An isoleucine, flanked by a glycine on one side and two arginines on the other, sits in a loop of the target, a condensation domain-containing protein from Archaea. A helical minibinder of 65 residues is modelled against this loop and the surface around it. All structures here are computed, and every effect on binding is a judgement drawn from a structure prediction model, with nothing measured.

Target sequence: MPTSYQYDPALGTIDSFPTILHGRASFSFDINPESLQKALVSALASLRANPKSREITLTDRDGYLNGQLTFRVGIGNGDSFDILDSREEERVMNRIENRGPFKMLDLVFQLHYSVSDGRRHRVHEDHYILRLVFQPGRVEILVHHLKGIRRVEPDELIRLIIQELNVELTRDRYSQIGLEAVDIN

Starting binder sequence: MTKEEGLELLDEVLRKIREKFGTSERLTKRLGHIKEGIEKHIKSDDEDEVEDAFDFIEDLRKLVQ

In silico complex, binder last:
């Protein structure tokens, strides 16, 4: 059956993105923006659907905390965020197809850390919001930490997102992207 | 554990982490963020936030046992 499209002018961003930034990154791309954004939406859906068994690290190589990391991902809708489930993913895909790529996307990430030591199961959270600014051939990523202790740093979150994006880009036979600058505060 | 005892344990654990894993710029910045986050949560009126901080201190302590 054909998918109906309903225009929602608020979809994509929130009205008041915070001014304090805890992370910042950028990358270049040479594919058309619509293809990039569709790959990104698929990557976010995959990230939400698939827990990561790798966990919080203190260093690049050492100091690991064992556990499971899961994500809830939402997209801006003006005054809040809508959870990016399969229905919302379809709506976002249709928006891109019918109105062209976003100039800006605001995302919320709710990170859940579940740890099991054989007798206890503990779950803790960090909440982040990200603003992706799409420029000709370039994306800027702005990160604000909303809640939690910052068990996952902004740069670690960004790298997980880029990892999933690169899986989607490879599946679509596009070149992978790499972060060109990463700064945390 | 009391909040004061938790803060003292945090300082001890962070010192041991620096001893065990070294003092890179990345680790120093990360430990600074961890310290700030834990201290903020310990001082909270929200019992879940305080419990989160104590749980994280204990997890960090396991790395240096």
């Amino acid at each position: 059956m054909p998918t109906s499209y309903q225009y929602d002018p608020a979809l994509g961003t929130i009205d008041s993105f915070p001014t304090i930034l805890h992370g910042r990154a950028s990358f270049s791309f040479d594919i058309n923006p619509e293809s990039l954004q569709k790959a990104l939406v698929s990557a976010l859906a995959s990230l939400r659907a698939n827990p990561k068994s790798r966990e919080i690290t203190l260093t690049d190589r050492d100091g690991y905390l064992n556990g499971q990391l899961t994500f809830r991902v939402g997209i801006g809708n003006g005054d809040s965020f809508d959870i990016l489930d399969s229905r919302e993913e379809e709506r976002v895909m249709n928006r891109i197809e019918n109105r062209g790529p976003f100039k800006m996307l605001d995302l919320v990430f709710q990170l859940h850390y579940s740890v099991s030591d054989g007798r206890r199961h503990r779950v803790h959270e960090d909440h982040y919001i990200l603003r992706l600014v799409f420029q000709p051939g370039r994306v800027e990523i702005l990160v604000h930490h909303l809640k939690g202790i910052r068990r996952v740093e902004p740069d670690e979150l960004i790298r997980l997102i880029i990892q999933e994006l690169n899986v989607e880009l490879t599946r679509d036979r596009y070149s992978q992207i790499g972060l060109e600058a990463v700064d945390i505060n | 554990m009391t909040k004061e005892e938790g803060l003292e344990l945090l300082d001890e654990v962070l010192r041991k982490i620096r001893e065990k894993f070294g003092t890179s710029e990345r680790l120093t910045k990360r430990l600074g963020h961890i310290k700030e986050g834990i201290e903020k949560h310990i001082k909270s009126d929200d019992e879940d936030e305080v419990e989160d901080a104590f749980d994280f201190i204990e997890d960090l302590r396991k790395l240096v046992q």

Each variant is made from the best design so far, called the parent, and compared with it.

## His41 to Phe

In the His41 to Phe variant, predicted binding is stronger than in the parent. Both side chains, on the binder's second helix, lie against target Gly148 and Ile149. Phenylalanine keeps a flat ring but has no polar nitrogens, which probably suits this nonpolar patch. Elsewhere, binder Lys29 gains a salt bridge to target Asp183 and a hydrogen bond to the backbone of target Ile184. Phe41 is carried forward.

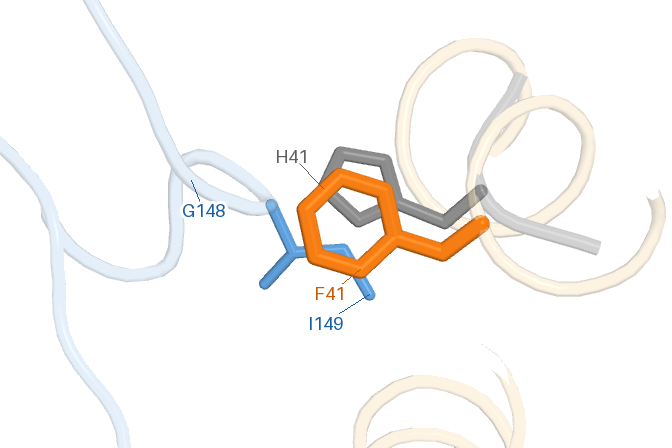
His41 to Phe beside target Gly148 and Ile149, with the old side chain in gray, the new one in orange and target residues in blue. Throughout, dashed lines are the polar contacts of just the one model drawn; only those that persist from model to model count as bonds in the text.

## Lys29 to Trp

Mutating Lys29 to Trp is predicted to weaken binding. Tryptophan at this second-helix position rests on target Glu153 and Ile184, but gives up the salt bridge to Asp183 and the hydrogen bond to the Ile184 backbone. The added packing apparently cannot replace those polar links, and Lys29 stays.

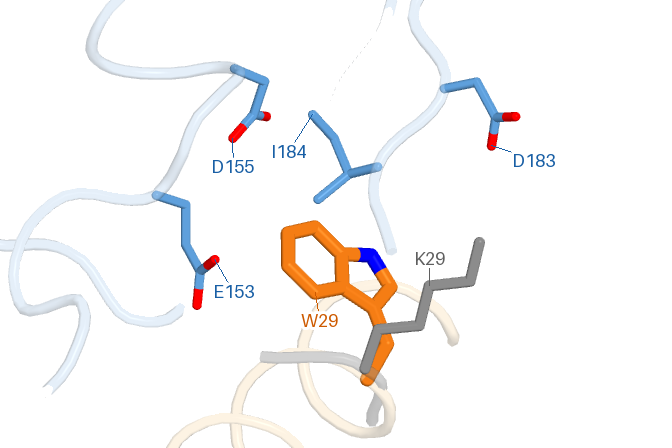
Lys29 to Trp, with target Glu153, Asp155, Asp183 and Ile184.

## Leu60 to Ile

For Leu60 to Ile, the computed result is parity with the parent. Leucine, on the third helix, only grazes target Leu65 in the parent, whereas isoleucine meets target Leu58. Binder Glu51 also loses its salt bridge to target Arg120. The two equally sized hydrophobic residues seem interchangeable here, and Leu60 is retained.

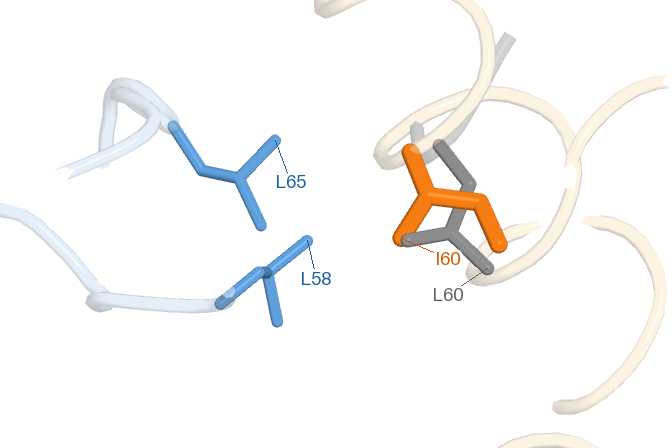
Leu60 to Ile, with target Leu58 and Leu65.

## Phe41 to Leu

The Phe41 to Leu mutation severely hurts predicted binding. Leucine still touches target Ile149 but no longer covers Gly148, and binder Lys29 and His33 lose their packing against target Ile184. The Lys29 salt bridge goes too. Hydrophobicity alone appears insufficient: glycine leaves its backbone exposed, and a flat ring may cover it better than a branched chain. Phe41 stays.

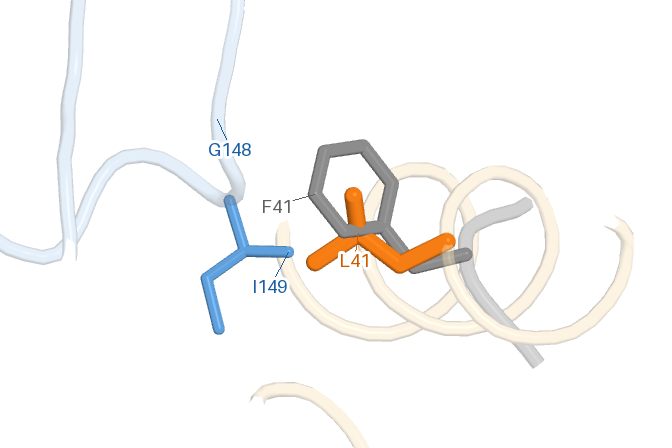
Phe41 to Leu, with target Gly148 and Ile149.

## His33 to Leu and Lys62 to Glu

The binder with His33 to Leu and Lys62 to Glu is predicted to match the parent. On the second helix, His33 hydrogen-bonds to target Arg150 and Glu153. Leucine cannot, and keeps only packing against target Glu153 and Ile184. On the third helix, Lys62 has no consistent partner, while glutamate forms a hydrogen bond with target Asn66. A loss and a gain may cancel, but neither mutation is tested alone, and neither is kept.

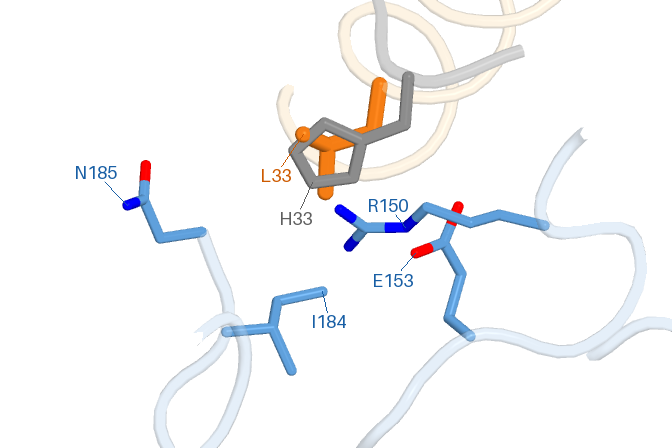
His33 to Leu, with target Arg150, Glu153, Ile184 and Asn185.

## Phe56 to Tyr

In the Phe56 to Tyr variant, modelled binding is about as strong as in the parent. Either ring, projecting from the third helix, sits against target Ile149 and Arg151. Tyrosine loses the contact with target Leu65, and its hydroxyl finds no hydrogen-bond partner on the target. The parent is unchanged.

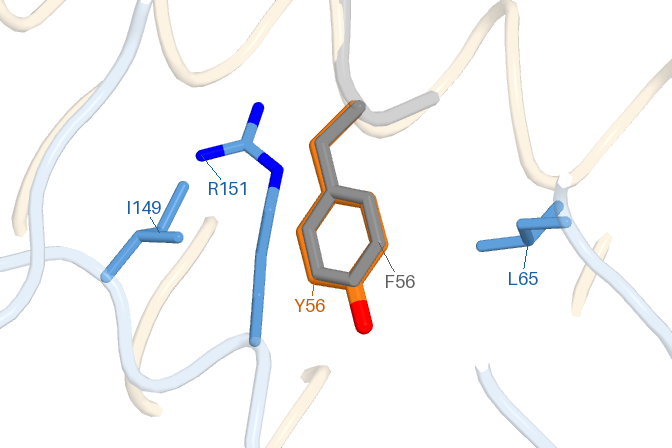
Phe56 to Tyr, with target Leu65, Ile149 and Arg151.

## Phe41 to Val

Mutating Phe41 to Val is predicted to weaken binding greatly. The short side chain loses target Gly148 and scarcely reaches Ile149, while binder Lys29 loses both its polar links. New contacts elsewhere, including a salt bridge from binder Glu49 to target Lys147, do not appear to compensate. As with leucine, the likely cause is poor coverage of the loop, and Phe41 remains.

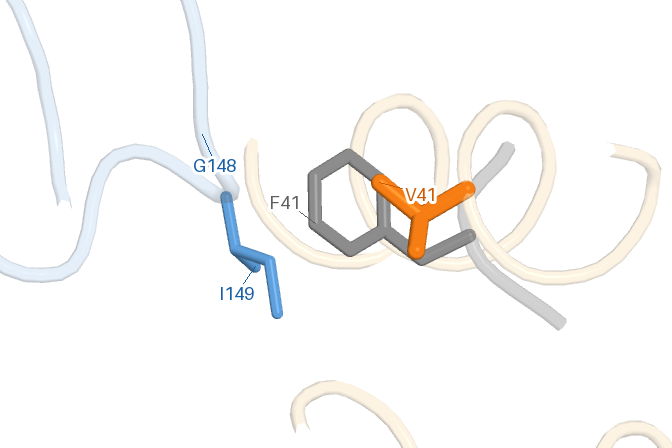
Phe41 to Val, with target Gly148 and Ile149.

## Arg26 to Tyr

For Arg26 to Tyr, the computed result is a gain over the parent. Arginine, early in the second helix, forms salt bridges with target Asp155 and Glu156. Tyrosine instead hydrogen-bonds to Asp155 and lays its ring against that residue and target Ile184. Exposed salt bridges often contribute little because water competes for the charges, so a rigid ring with a polar tip may be worth more. Tyr26 is carried forward.

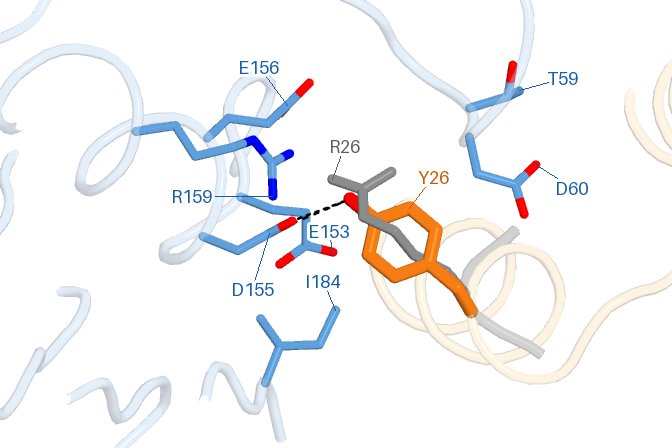
Arg26 to Tyr, with nearby target residues including Asp155, Glu156 and Ile184.

## Ile38 to Val and Phe56 to Tyr

Together, Ile38 to Val and Phe56 to Tyr help predicted binding. Their partners do not change: position 38, on the second helix, touches target Ile149, and position 56 touches target Ile149 and Arg151. Elsewhere, binder Asp59 gains packing with target Ile56 and a backbone hydrogen bond with target Tyr64, while binder Asp52 loses contact with Ile149.

The smaller valine may let the helices settle differently around the loop. Tyr56 alone is neutral in an earlier parent, but Val38 is never tested alone, so the gain belongs to the pair. Both are carried forward.

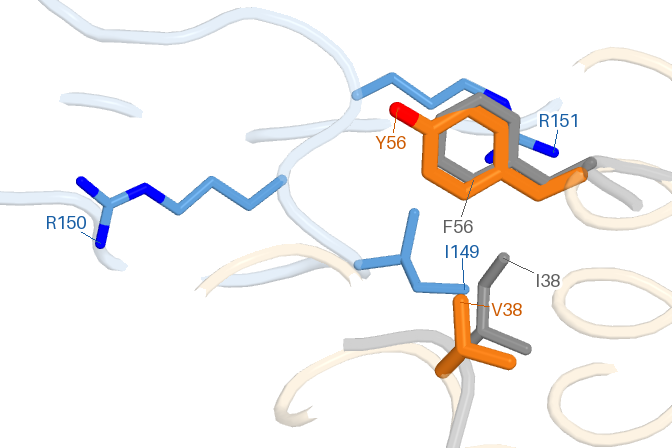
Ile38 to Val and Phe56 to Tyr, with target Ile149, Arg150 and Arg151.

## Lys29 to Arg

The binder with Lys29 to Arg is expected to bind less well than the parent. Arginine preserves the hydrogen bond to the backbone of target Ile184, but loses the packing there and the salt bridge to target Asp183. Positive charge alone thus seems inadequate, perhaps because the broad guanidinium group fits less well than lysine's compact tip. Lys29 is kept.

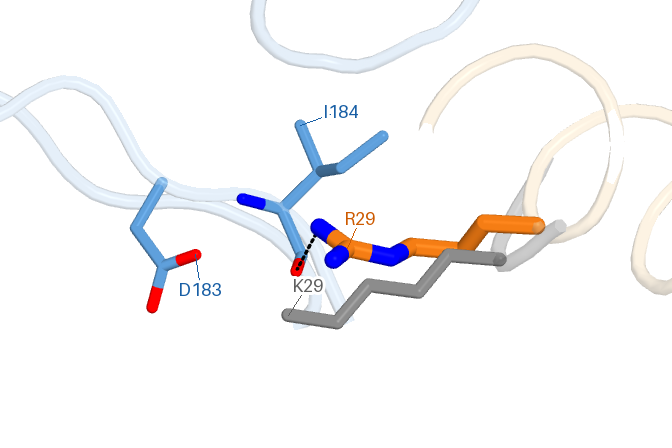
Lys29 to Arg, with target Asp183 and Ile184.

## Asp55 to Ser and Asp59 to Val

In the variant with Asp55 to Ser and Asp59 to Val, predicted binding is far weaker than in the parent. Binder Asp55 forms a salt bridge with target Arg122 and a hydrogen bond with target His124, whereas serine merely brushes the histidine. Binder Asp59 pairs with target Arg54 and also contacts target Ile56 and Tyr64. Valine trades all of these for packing against target Leu65.

Removing two negative charges from the third helix, opposite a basic surface, plausibly explains the loss, though the share of each mutation is unknown. Both aspartates stay.

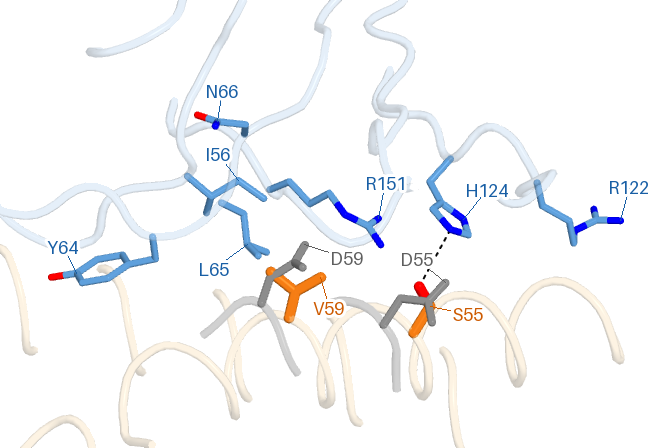
Asp55 to Ser and Asp59 to Val, with target residues including Ile56, Tyr64, Leu65, Arg122 and His124.

## Glu58 to Asp

Mutating Glu58 to Asp is predicted to leave binding essentially unchanged. Either residue, on the third helix, makes only glancing contact with target Tyr64, so shortening the side chain while keeping its charge has little to disturb. The parent keeps Glu58.

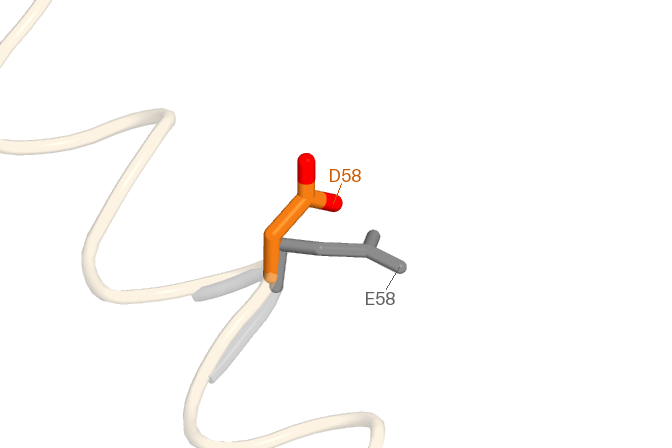
Glu58 to Asp, with no target residue close enough to be drawn.

## Lys29 to Phe

For Lys29 to Phe, the computed result is a loss relative to the parent. The ring touches target Ile184 but can neither hydrogen-bond to its backbone nor pair with target Asp183. Neighbouring binder Tyr26 also loses its packing. All three replacements of Lys29 lack the Asp183 salt bridge, which suggests that this link is what favors lysine. The mutation is dropped.

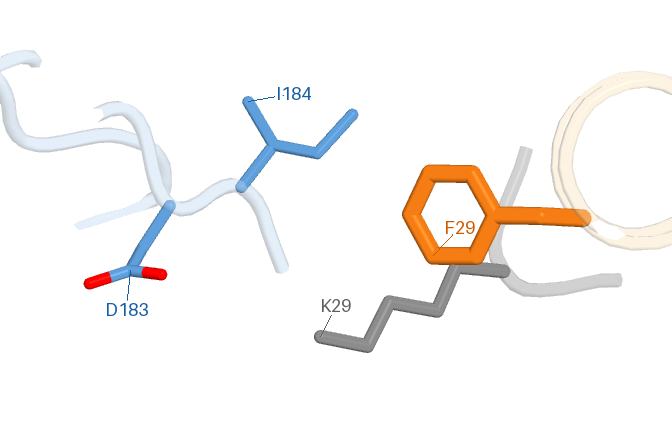
Lys29 to Phe, with target Asp183 and Ile184.

## Phe41 to His

The Phe41 to His mutation hurts predicted binding. Histidine still lies against target Gly148 and Ile149, so the contacts alone do not explain the difference. The result agrees with the first variant, and the penalty is smaller than those of leucine and valine in an earlier parent. Ring shape therefore seems to matter most, with nonpolar character adding to it. Phe41 is retained.

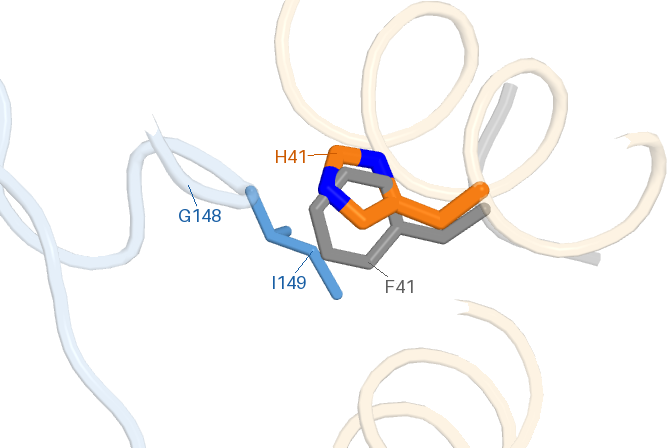
Phe41 to His, with target Gly148 and Ile149.

## Ile17 to Met

The binder with Ile17 to Met roughly matches the parent in modelled binding. Isoleucine, on the first helix, rests against target Leu58, which methionine hardly reaches. Binder Arg30 also loses contact with that leucine, but binder Phe21 gains it, possibly making up the difference. Ile17 stays.

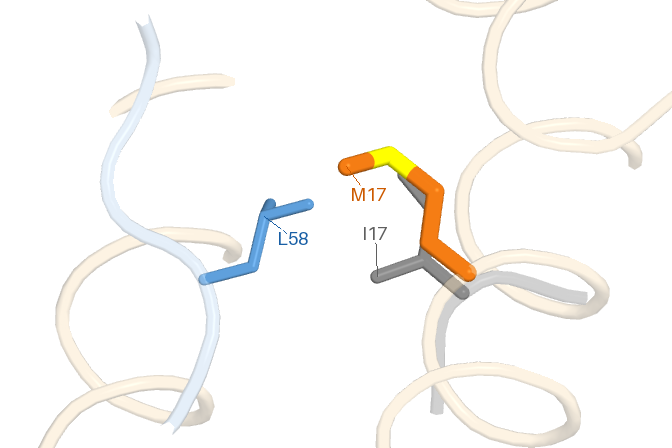
Ile17 to Met, with target Leu58.

## The final design and the target's preferences

The best design is the variant that introduces Val38 and Tyr56 into a parent already carrying Phe41 and Tyr26. It is predicted to bind far better than the starting design, and its interface is modelled with confidence.

Final binder sequence: MTKEEGLELLDEVLRKIREKFGTSEYLTKRLGHIKEGVEKFIKSDDEDEVEDAFDYIEDLRKLVQ

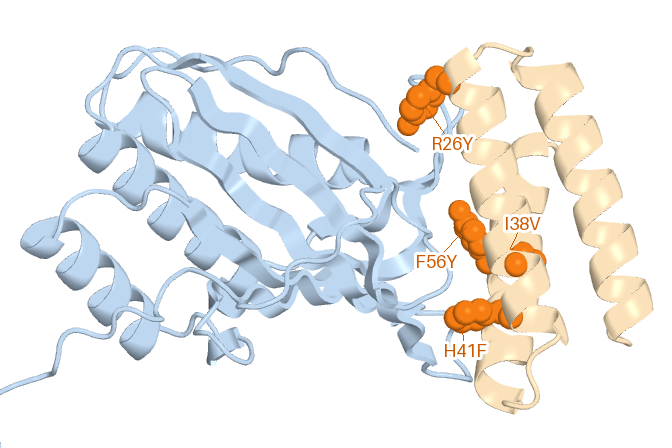
The final complex, with the target in pale blue, the binder in pale orange and the side chains that differ from the start as orange spheres.

At target Gly148 and Ile149, the predictions favor a nonpolar aromatic ring at binder position 41, with Val38 and Tyr56 together alongside it on Ile149. Around target Ile184, they favor tyrosine at binder position 26, hydrogen-bonded to target Asp155, and lysine at 29, paired with target Asp183. On the third helix, they favor keeping aspartates at 55 and 59, opposite target Arg122, His124 and Arg54. Binder Arg30 and Asp52 add salt bridges to target Glu156 and Arg151, although no variant tests them.

Conservative mutations at binder positions 17, 58 and 60 make little predicted difference. The choices to avoid are leucine or valine at 41 and, less severely, histidine; an aromatic residue or arginine at 29; and the joint removal of the charges at 55 and 59.